The target was an AraC-type DNA-binding domain-containing protein from Burkholderiales.

Target sequence: MLSLAALELRHLAPPPPAPTLRWSEGELERLERARELLATRMDRDITLAWLCASVGMNEHRLKQGFRSVFGTTPQRMLLELRMRRAWALLETGCQVAQAGWQVGYAHPSNFSAAFTRFFGRSPKSVFGRRSG

Starting binder sequence: MPLTKAEQLAAEFREELRLFFMAFRMELRELLRDFREDPEASPEEFREEFREFLEESRQLFRNFLRDFREYVREQQ

Folding the sequences together gives this model.
């Protein structure tokens, strides 16, 4: 286990370069396509490997690009997309299990866990108190 | 016999806490898998991403506790 001081000293680095100096136009297009795939396919079982294959980038490069260009990771972006969509579905009266399934969770408990960590309260706790 | 208010709140806290840590474990497992499976990942990149994950997790847990305390106040 590394000490925090050793980690901090070894990781002092300059800010990342501007995207146009580091990323080709083709790579930027692939990153945008990956973002679109996350947004349009969030209801599917999306793996990082599938996303990479779909846009023709390796995992390392894709994660670097997401951090550089979008300020996040593909996994965090997908999570946020799913949670925002799930919240909207629940507001319209969708049942918890149905909302989870519609945003790509095969198991209701996994959806409830992700929702709870993201929003700080379970879906039942927030929406189960509303009259039907 | 219906549960007391305190018993209901304790049960709700236990379930919410269980869900919070279930998600934490799922996310940690995915982080570790991604770095194990990425031959181009450097130890330095792993340490930075892991540190960010822990910092985010600490903040989310503080928010979780604050939100539950506020919920308890609303039940009084």
């Amino acid at each position: 286990m590394l000490s925090l001081a050793a980690l901090e000293l070894r990781h002092l680095a300059p800010p990342p370069p501007a995207p146009t100096l580091r990323w080709s136009e083709g790579e930027l297009e692939r990153l945008e396509r990956a973002r679109e795939l996350l947004a349009t396919r969030m209801d599917r079982d999306i793996t990082l490997a599938w996303l990479c294959a779909s846009v023709g980038m390796n995992e390392h490069r894709l994660k670097q690009g997401f951090r550089s260009v979008f300020g996040t990771t593909p996994q965090r972006m997908l999570l946020e997309l799913r949670m925002r969509r799930a919240w909207a579905l629940l507001e319209t009266g969708c049942q918890v299990a149905q909302a989870g399934w519609q945003v790509g969770y095969a198991h209701p408990s996994n959806f409830s866990a992700a929702f709870t960590r993201f929003f700080g309260r379970s879906p039942k706790s927030v929406f189960g108190r509303r009259s039907g | 016999m219906p549960l007391t208010k305190a018993e209901q709140l304790a049960a709700e806290f236990r379930e919410e806490l269980r869900l919070f840590f279930m998600a934490f474990r799922m996310e940690l497992r995915e982080l570790l898998r991604d770095f194990r499976e990425d031959p181009e990942a450097s130890p330095e990149e792993f340490r930075e991403e892991f540190r960010e994950f822990l910092e985010e997790s600490r903040q989310l847990f503080r928010n979780f506790l604050r939100d539950f305390r506020e919920y308890v106040r609303e039940q009084q």

All structures and outcomes described here were predicted by a structural model and, though plausible, have not been verified by experiment.

The takeaway for p.Phe20Gln was that predicted binding deteriorated relative to the starting design. Phe20, in the binder's first helix, had rested against target Arg117, and with glutamine there the binder could not be placed reliably. An aromatic ring offers a broad surface to an arginine side chain, which a flexible amide probably could not replace.

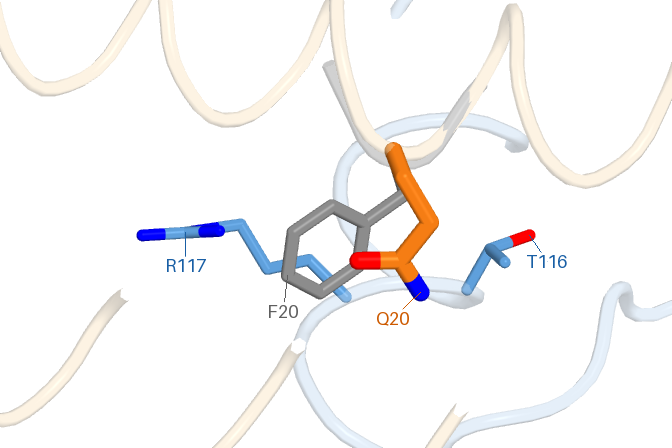
Binder mutation p.Phe20Gln beside target Thr116 and Arg117, with the old side chain in gray, the new one in orange and target residues in blue. Each close-up shows one of several predicted models, with close polar atoms joined by dashes; the discussion ignores those that don't recur across predictions.

With p.Glu48Asp, the binder's engagement with the target was predicted to be preserved. Neither acid at this second-helix position made a lasting target contact, which may explain why shortening it mattered little. Elsewhere, binder Tyr71 lost its contact with target Arg129. The starting design remained the current lead.

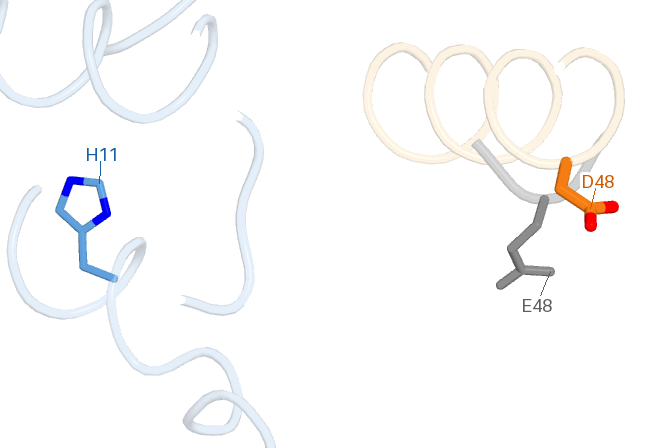
Binder mutation p.Glu48Asp, shown with target His11.

The mutation p.Glu27Tyr was strongly unfavorable for predicted binding. Glu27, in the binder's first helix, had lain against target Arg117 and formed a salt bridge with it, whereas the mutant had no dependable placement. Tyrosine both removed the complementary charge and added a bulky ring, and either could have been responsible.

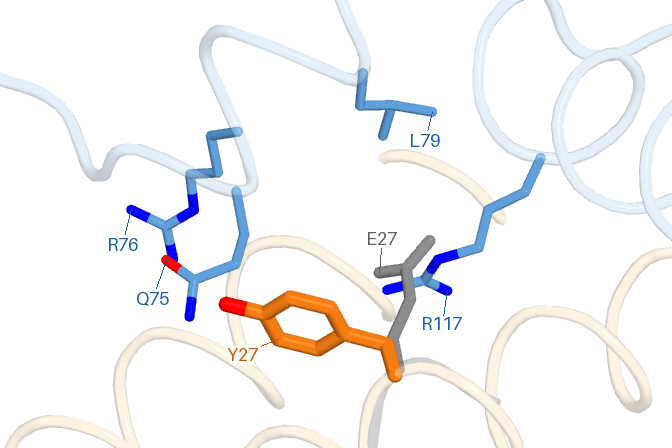
Binder mutation p.Glu27Tyr, overlaid on the current lead's pose, with target Gln75, Arg76, Leu79 and Arg117.

For p.Glu45Gln, the upshot was that modelled binding deteriorated sharply. Glu45, in the binder's second helix, had hydrogen-bonded to target His60, and the mutant's position on the target was uncertain. Glutamine is about the same size and can still form hydrogen bonds, so the negative charge was probably what mattered.

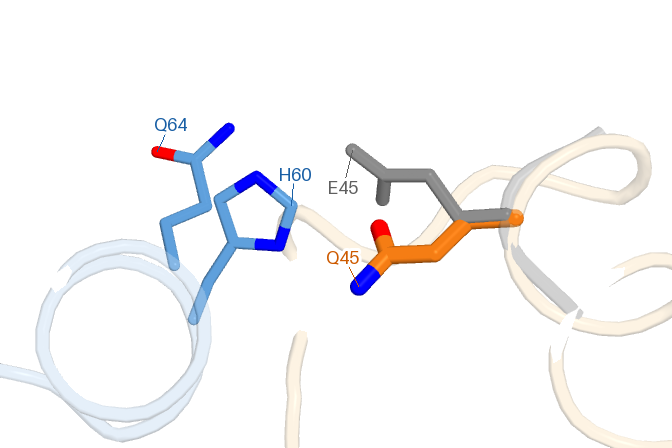
Binder mutation p.Glu45Gln, overlaid on the current lead's pose, with target His60 and Gln64.

When the binder took on p.Phe53Lys, its expected engagement was severely impaired. Phe53, in the second helix, had only grazed target Arg117, too small a contact to explain why no convincing complex emerged. Lysine may have disturbed the packing between the binder's helices, or brought an unwelcome positive charge near the arginine.

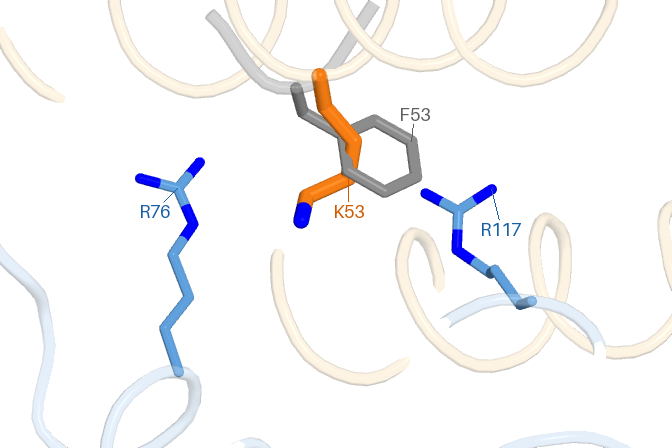
Binder mutation p.Phe53Lys, overlaid on the current lead's pose, with target Arg76 and Arg117.

The mutation p.Glu40Leu was unfavorable for computed binding. Glu40, in the binder's loop, had leaned against target His60, while the leucine mutant could not be positioned with confidence. A polar side chain may have suited this loop better than a hydrophobic one, though the contact alone did not establish why.

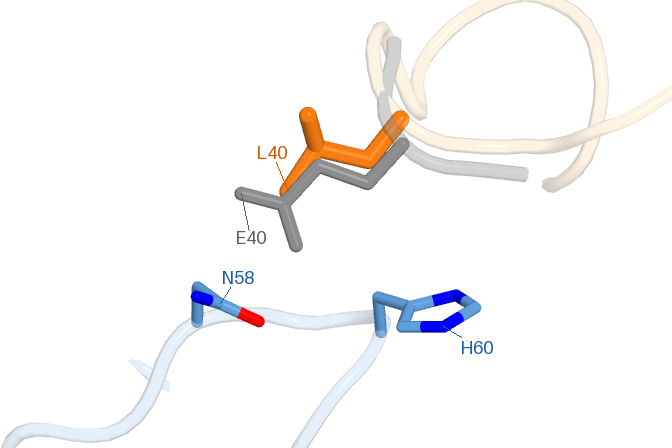
Binder mutation p.Glu40Leu beside target Asn58 and His60.

The takeaway for p.Ala23Phe was a large deterioration in predicted binding. Ala23, in the binder's first helix, had fitted against target Ala113 and Arg117, and the mutant had no well-defined binding mode. Where a methyl group already reached the target helix, there was probably no room for a phenyl ring.

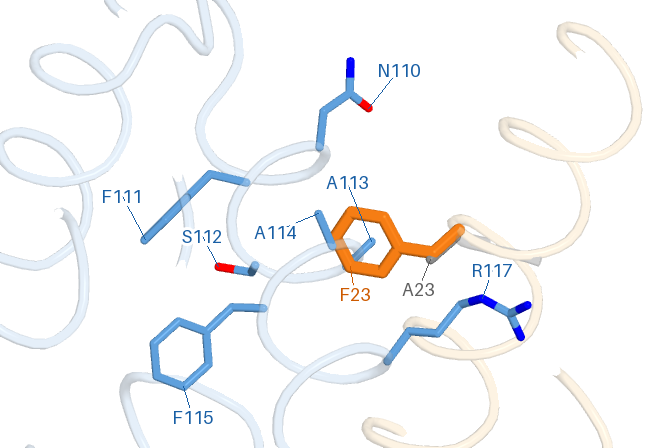
Binder mutation p.Ala23Phe, overlaid on the current lead's pose, with target residues including Asn110, Ala113, Ala114 and Arg117.

With p.Leu60Tyr, engagement was predicted to be greatly impaired. Leu60, in the binder's second helix, had sat against target Arg117, and tyrosine left the arrangement of the complex unresolved. The longer, rigid side chain and its hydroxyl may have crowded a space that suited a compact aliphatic group.

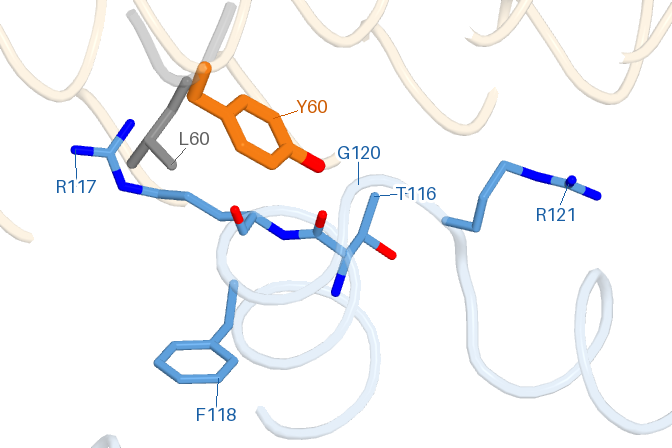
Binder mutation p.Leu60Tyr, overlaid on the current lead's pose, with target Thr116, Arg117, Phe118, Gly120 and Arg121.

The mutation p.Asp38Thr was roughly neutral for predicted binding. Asp38, in the binder's loop, had placed a negative charge close to target Glu59, and threonine replaced that pairing with a hydrogen bond to the same residue. The apparently better chemistry brought no clear benefit, so the starting design stayed the current lead.

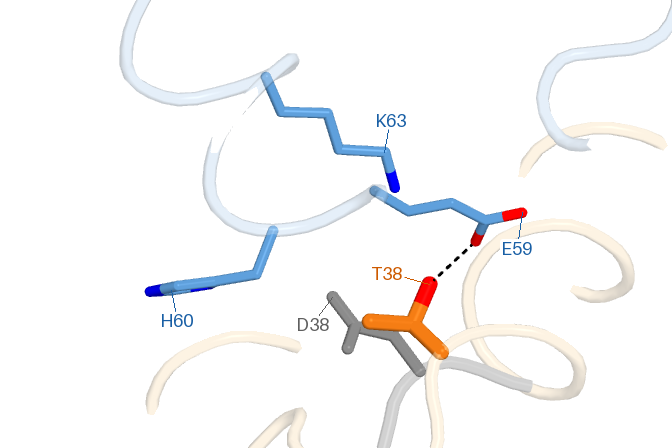
Binder mutation p.Asp38Thr beside target Glu59, His60 and Lys63.

For p.Asp38His, the upshot was that modelled binding improved greatly. Histidine also removed the like charge near target Glu59, but only brushed that residue. Elsewhere, binder Glu16 gained contact with target Arg121 and a hydrogen bond to target Ser125, while binder Glu40 lost its contact with target His60. Because threonine had removed the same charge without benefit, relief of repulsion seemed insufficient as an explanation. Histidine may have let the binder settle differently, but its own contacts did not account for the gain. This mutant became the current lead.

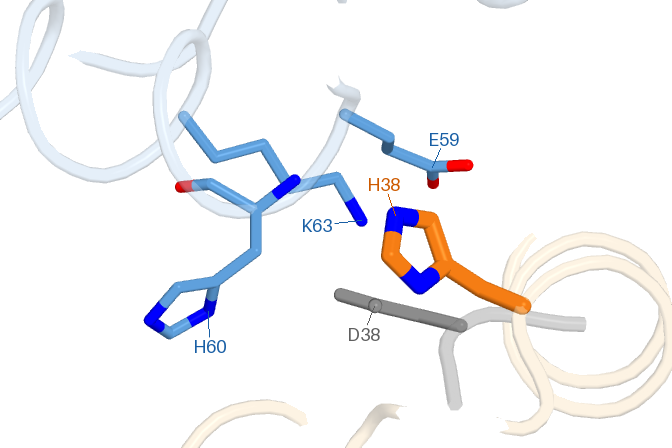
Binder mutation p.Asp38His beside target Glu59, His60 and Lys63.

When the current lead took on p.Glu16Gln, its expected engagement was severely impaired. Glu16, in the first helix, had lain against target Arg121 and Ser122, forming a salt bridge with Arg121 and hydrogen bonds to Ser125 and to the backbone and side chain of Ser122. The mutant could not be placed reliably. An amide lacks the charge and swaps an accepting oxygen for a donor group, which probably disrupted this network.

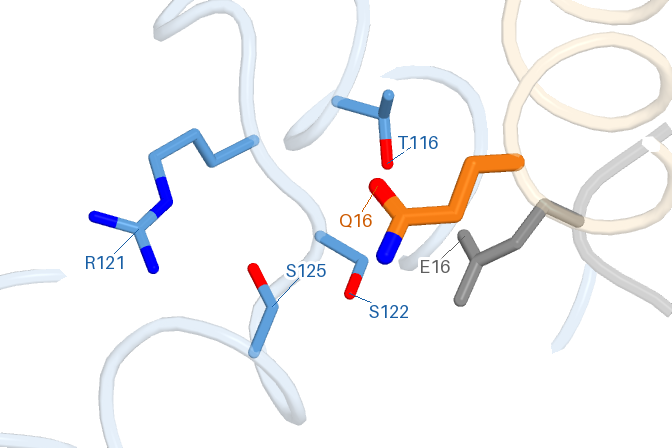
Binder mutation p.Glu16Gln beside target Thr116, Arg121, Ser122 and Ser125.

The mutation p.Asp67Asn was favorable for predicted binding. Asp67, in the binder's second helix, had only skimmed target Phe119 and Gly120, whereas asparagine hydrogen-bonded to the backbone of target Phe119 and rested against target Arg121. Unlike a carboxylate, an amide can donate a hydrogen bond to a backbone carbonyl, which plausibly explained the gain. It came even though binder Glu16 lost its packing and salt bridge with target Arg121 and its hydrogen bond to target Ser125. The mutation joined p.Asp38His in the current lead.

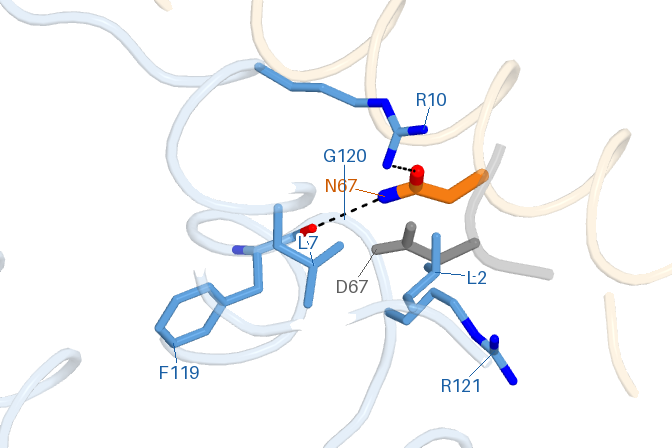
Binder mutation p.Asp67Asn with target residues including Phe119, Gly120 and Arg121.

The takeaway for p.Glu16His was that computed binding deteriorated sharply. In the current lead, binder Glu16 still held target Ser122 through backbone and side-chain hydrogen bonds, and with histidine no convincing complex emerged. Together with the glutamine mutant, this suggested that the site needed a carboxylate's hydrogen-bond acceptors even without the salt bridge.

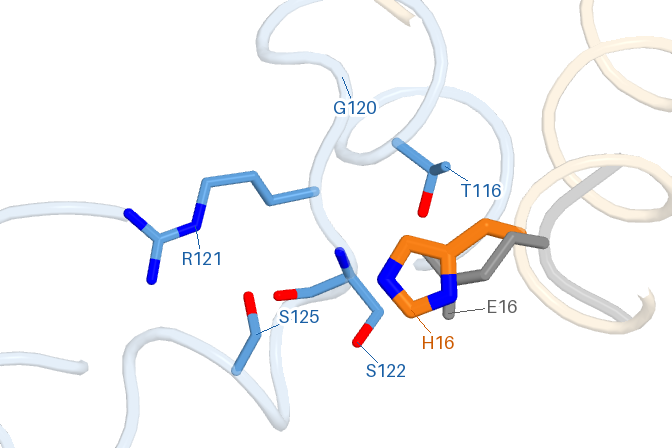
Binder mutation p.Glu16His beside target Thr116, Gly120, Arg121, Ser122 and Ser125.

With p.Asn67Trp, engagement was predicted to be greatly impaired. Binder Asn67 had bonded to the backbone of target Phe119 and touched target Arg121, while the mutant's placement was uncertain. Tryptophan can also donate a hydrogen bond, but its large ring probably could not approach the backbone in the same way.

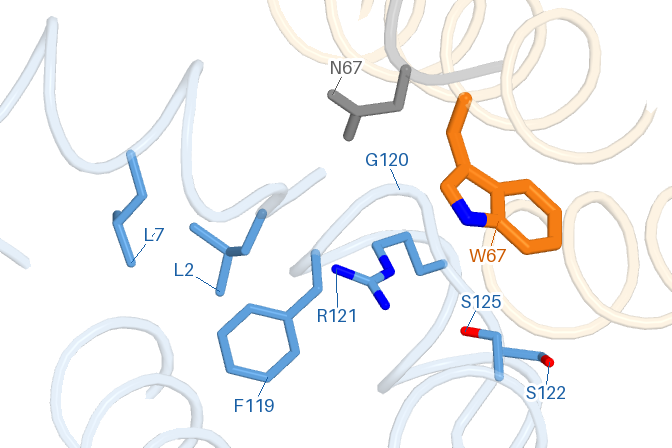
Binder mutation p.Asn67Trp with target residues including Phe119, Gly120, Arg121 and Ser122.

The mutation p.Phe20His was strongly unfavorable for modelled binding. Like phenylalanine, histidine lay against target Arg117, and binder Phe24 gained a contact with that arginine too, so the contacts did not explain the drop. A smaller, more polar ring may simply have been a poorer packing partner.

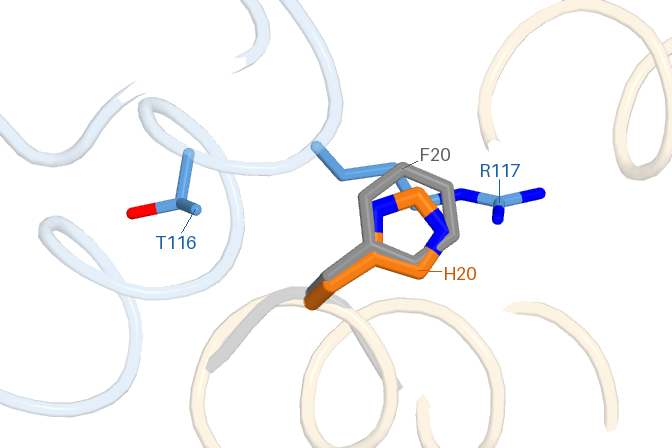
Binder mutation p.Phe20His beside target Thr116 and Arg117.

For p.Phe20Gln, now made in the lead carrying His38 and Asn67, the upshot was a large deterioration in predicted binding. Replacing the ring that covered target Arg117 again left the binder without a dependable placement. Every result at this position was consistent with a need for a large hydrophobic surface.

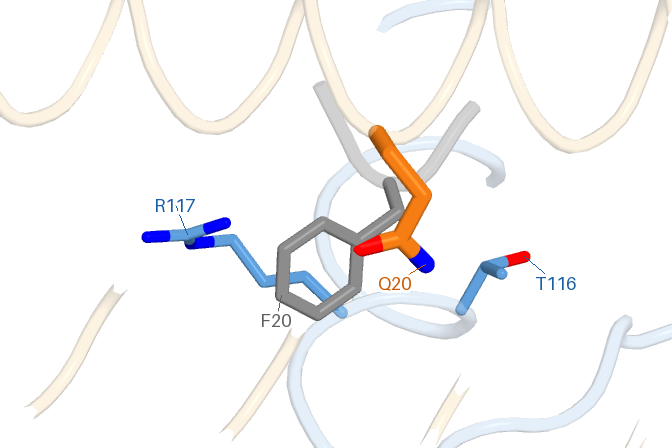
Binder mutation p.Phe20Gln, shown with target Thr116 and Arg117.

When the binder took on p.Ala23Gly, its expected engagement was enhanced. Alanine had pressed against target Ala113 and Arg117, whereas glycine made only glancing contact with these and with target Ala114. Binder Phe20 gained contact with target Thr116 and binder Glu45 regained its hydrogen bond to target His60, while binder Glu27 lost its salt bridge with target Arg117. Glycine usually costs a helix some stability, but removing the methyl group may have let the surrounding residues seat better, an inference that also fitted the poor result with phenylalanine. This mutant became the current lead.

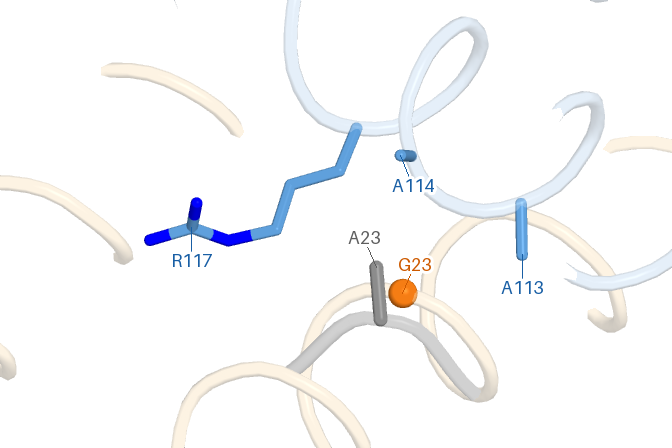
Binder mutation p.Ala23Gly beside target Ala113, Ala114 and Arg117.

The best design overall carried p.Ala23Gly, p.Asp38His and p.Asp67Asn. Its predicted binding was far better than that of the starting design, and its interface was modelled with confidence.

Final binder sequence: MPLTKAEQLAAEFREELRLFFMGFRMELRELLRDFREHPEASPEEFREEFREFLEESRQLFRNFLRNFREYVREQQ

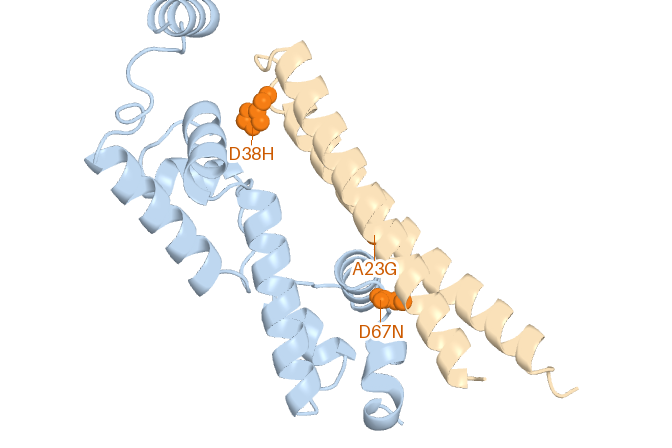
The whole final complex, with the target in pale blue, the binder in pale orange and the side chains that differ from the start as orange spheres.

The predictions favored a binder that surrounded target Arg117 with hydrophobic and acidic side chains. In the final design, binder Phe20, Glu27 and Leu60 lay against it, Glu56 formed a salt bridge with it and Ser57 supplied a hydrogen bond. Binder position 23 fared best with the smallest residue. Binder Leu19, Met22 and Met26 covered the adjoining target surface from Ser109 to Thr116, although these positions, like 56 and 57, were never mutated.

On one side of this core, the predictions favored a carboxylate at binder position 16 for target Ser122 and a small amide at position 67 for the backbone of target Phe119. On the other, they favored histidine at binder position 38, which in the final design touched and hydrogen-bonded to target Glu59, and glutamate at position 45 for target His60. Untested binder Glu49 and Glu52 added salt bridges to the basic patch of target Lys63, Arg67 and Arg76.

The binder changes that the predictions disfavored were bulky aromatics at positions 23, 27, 60 and 67, polar replacements for Phe20, lysine in place of Phe53, and loss of the acid at positions 16, 40 and 45.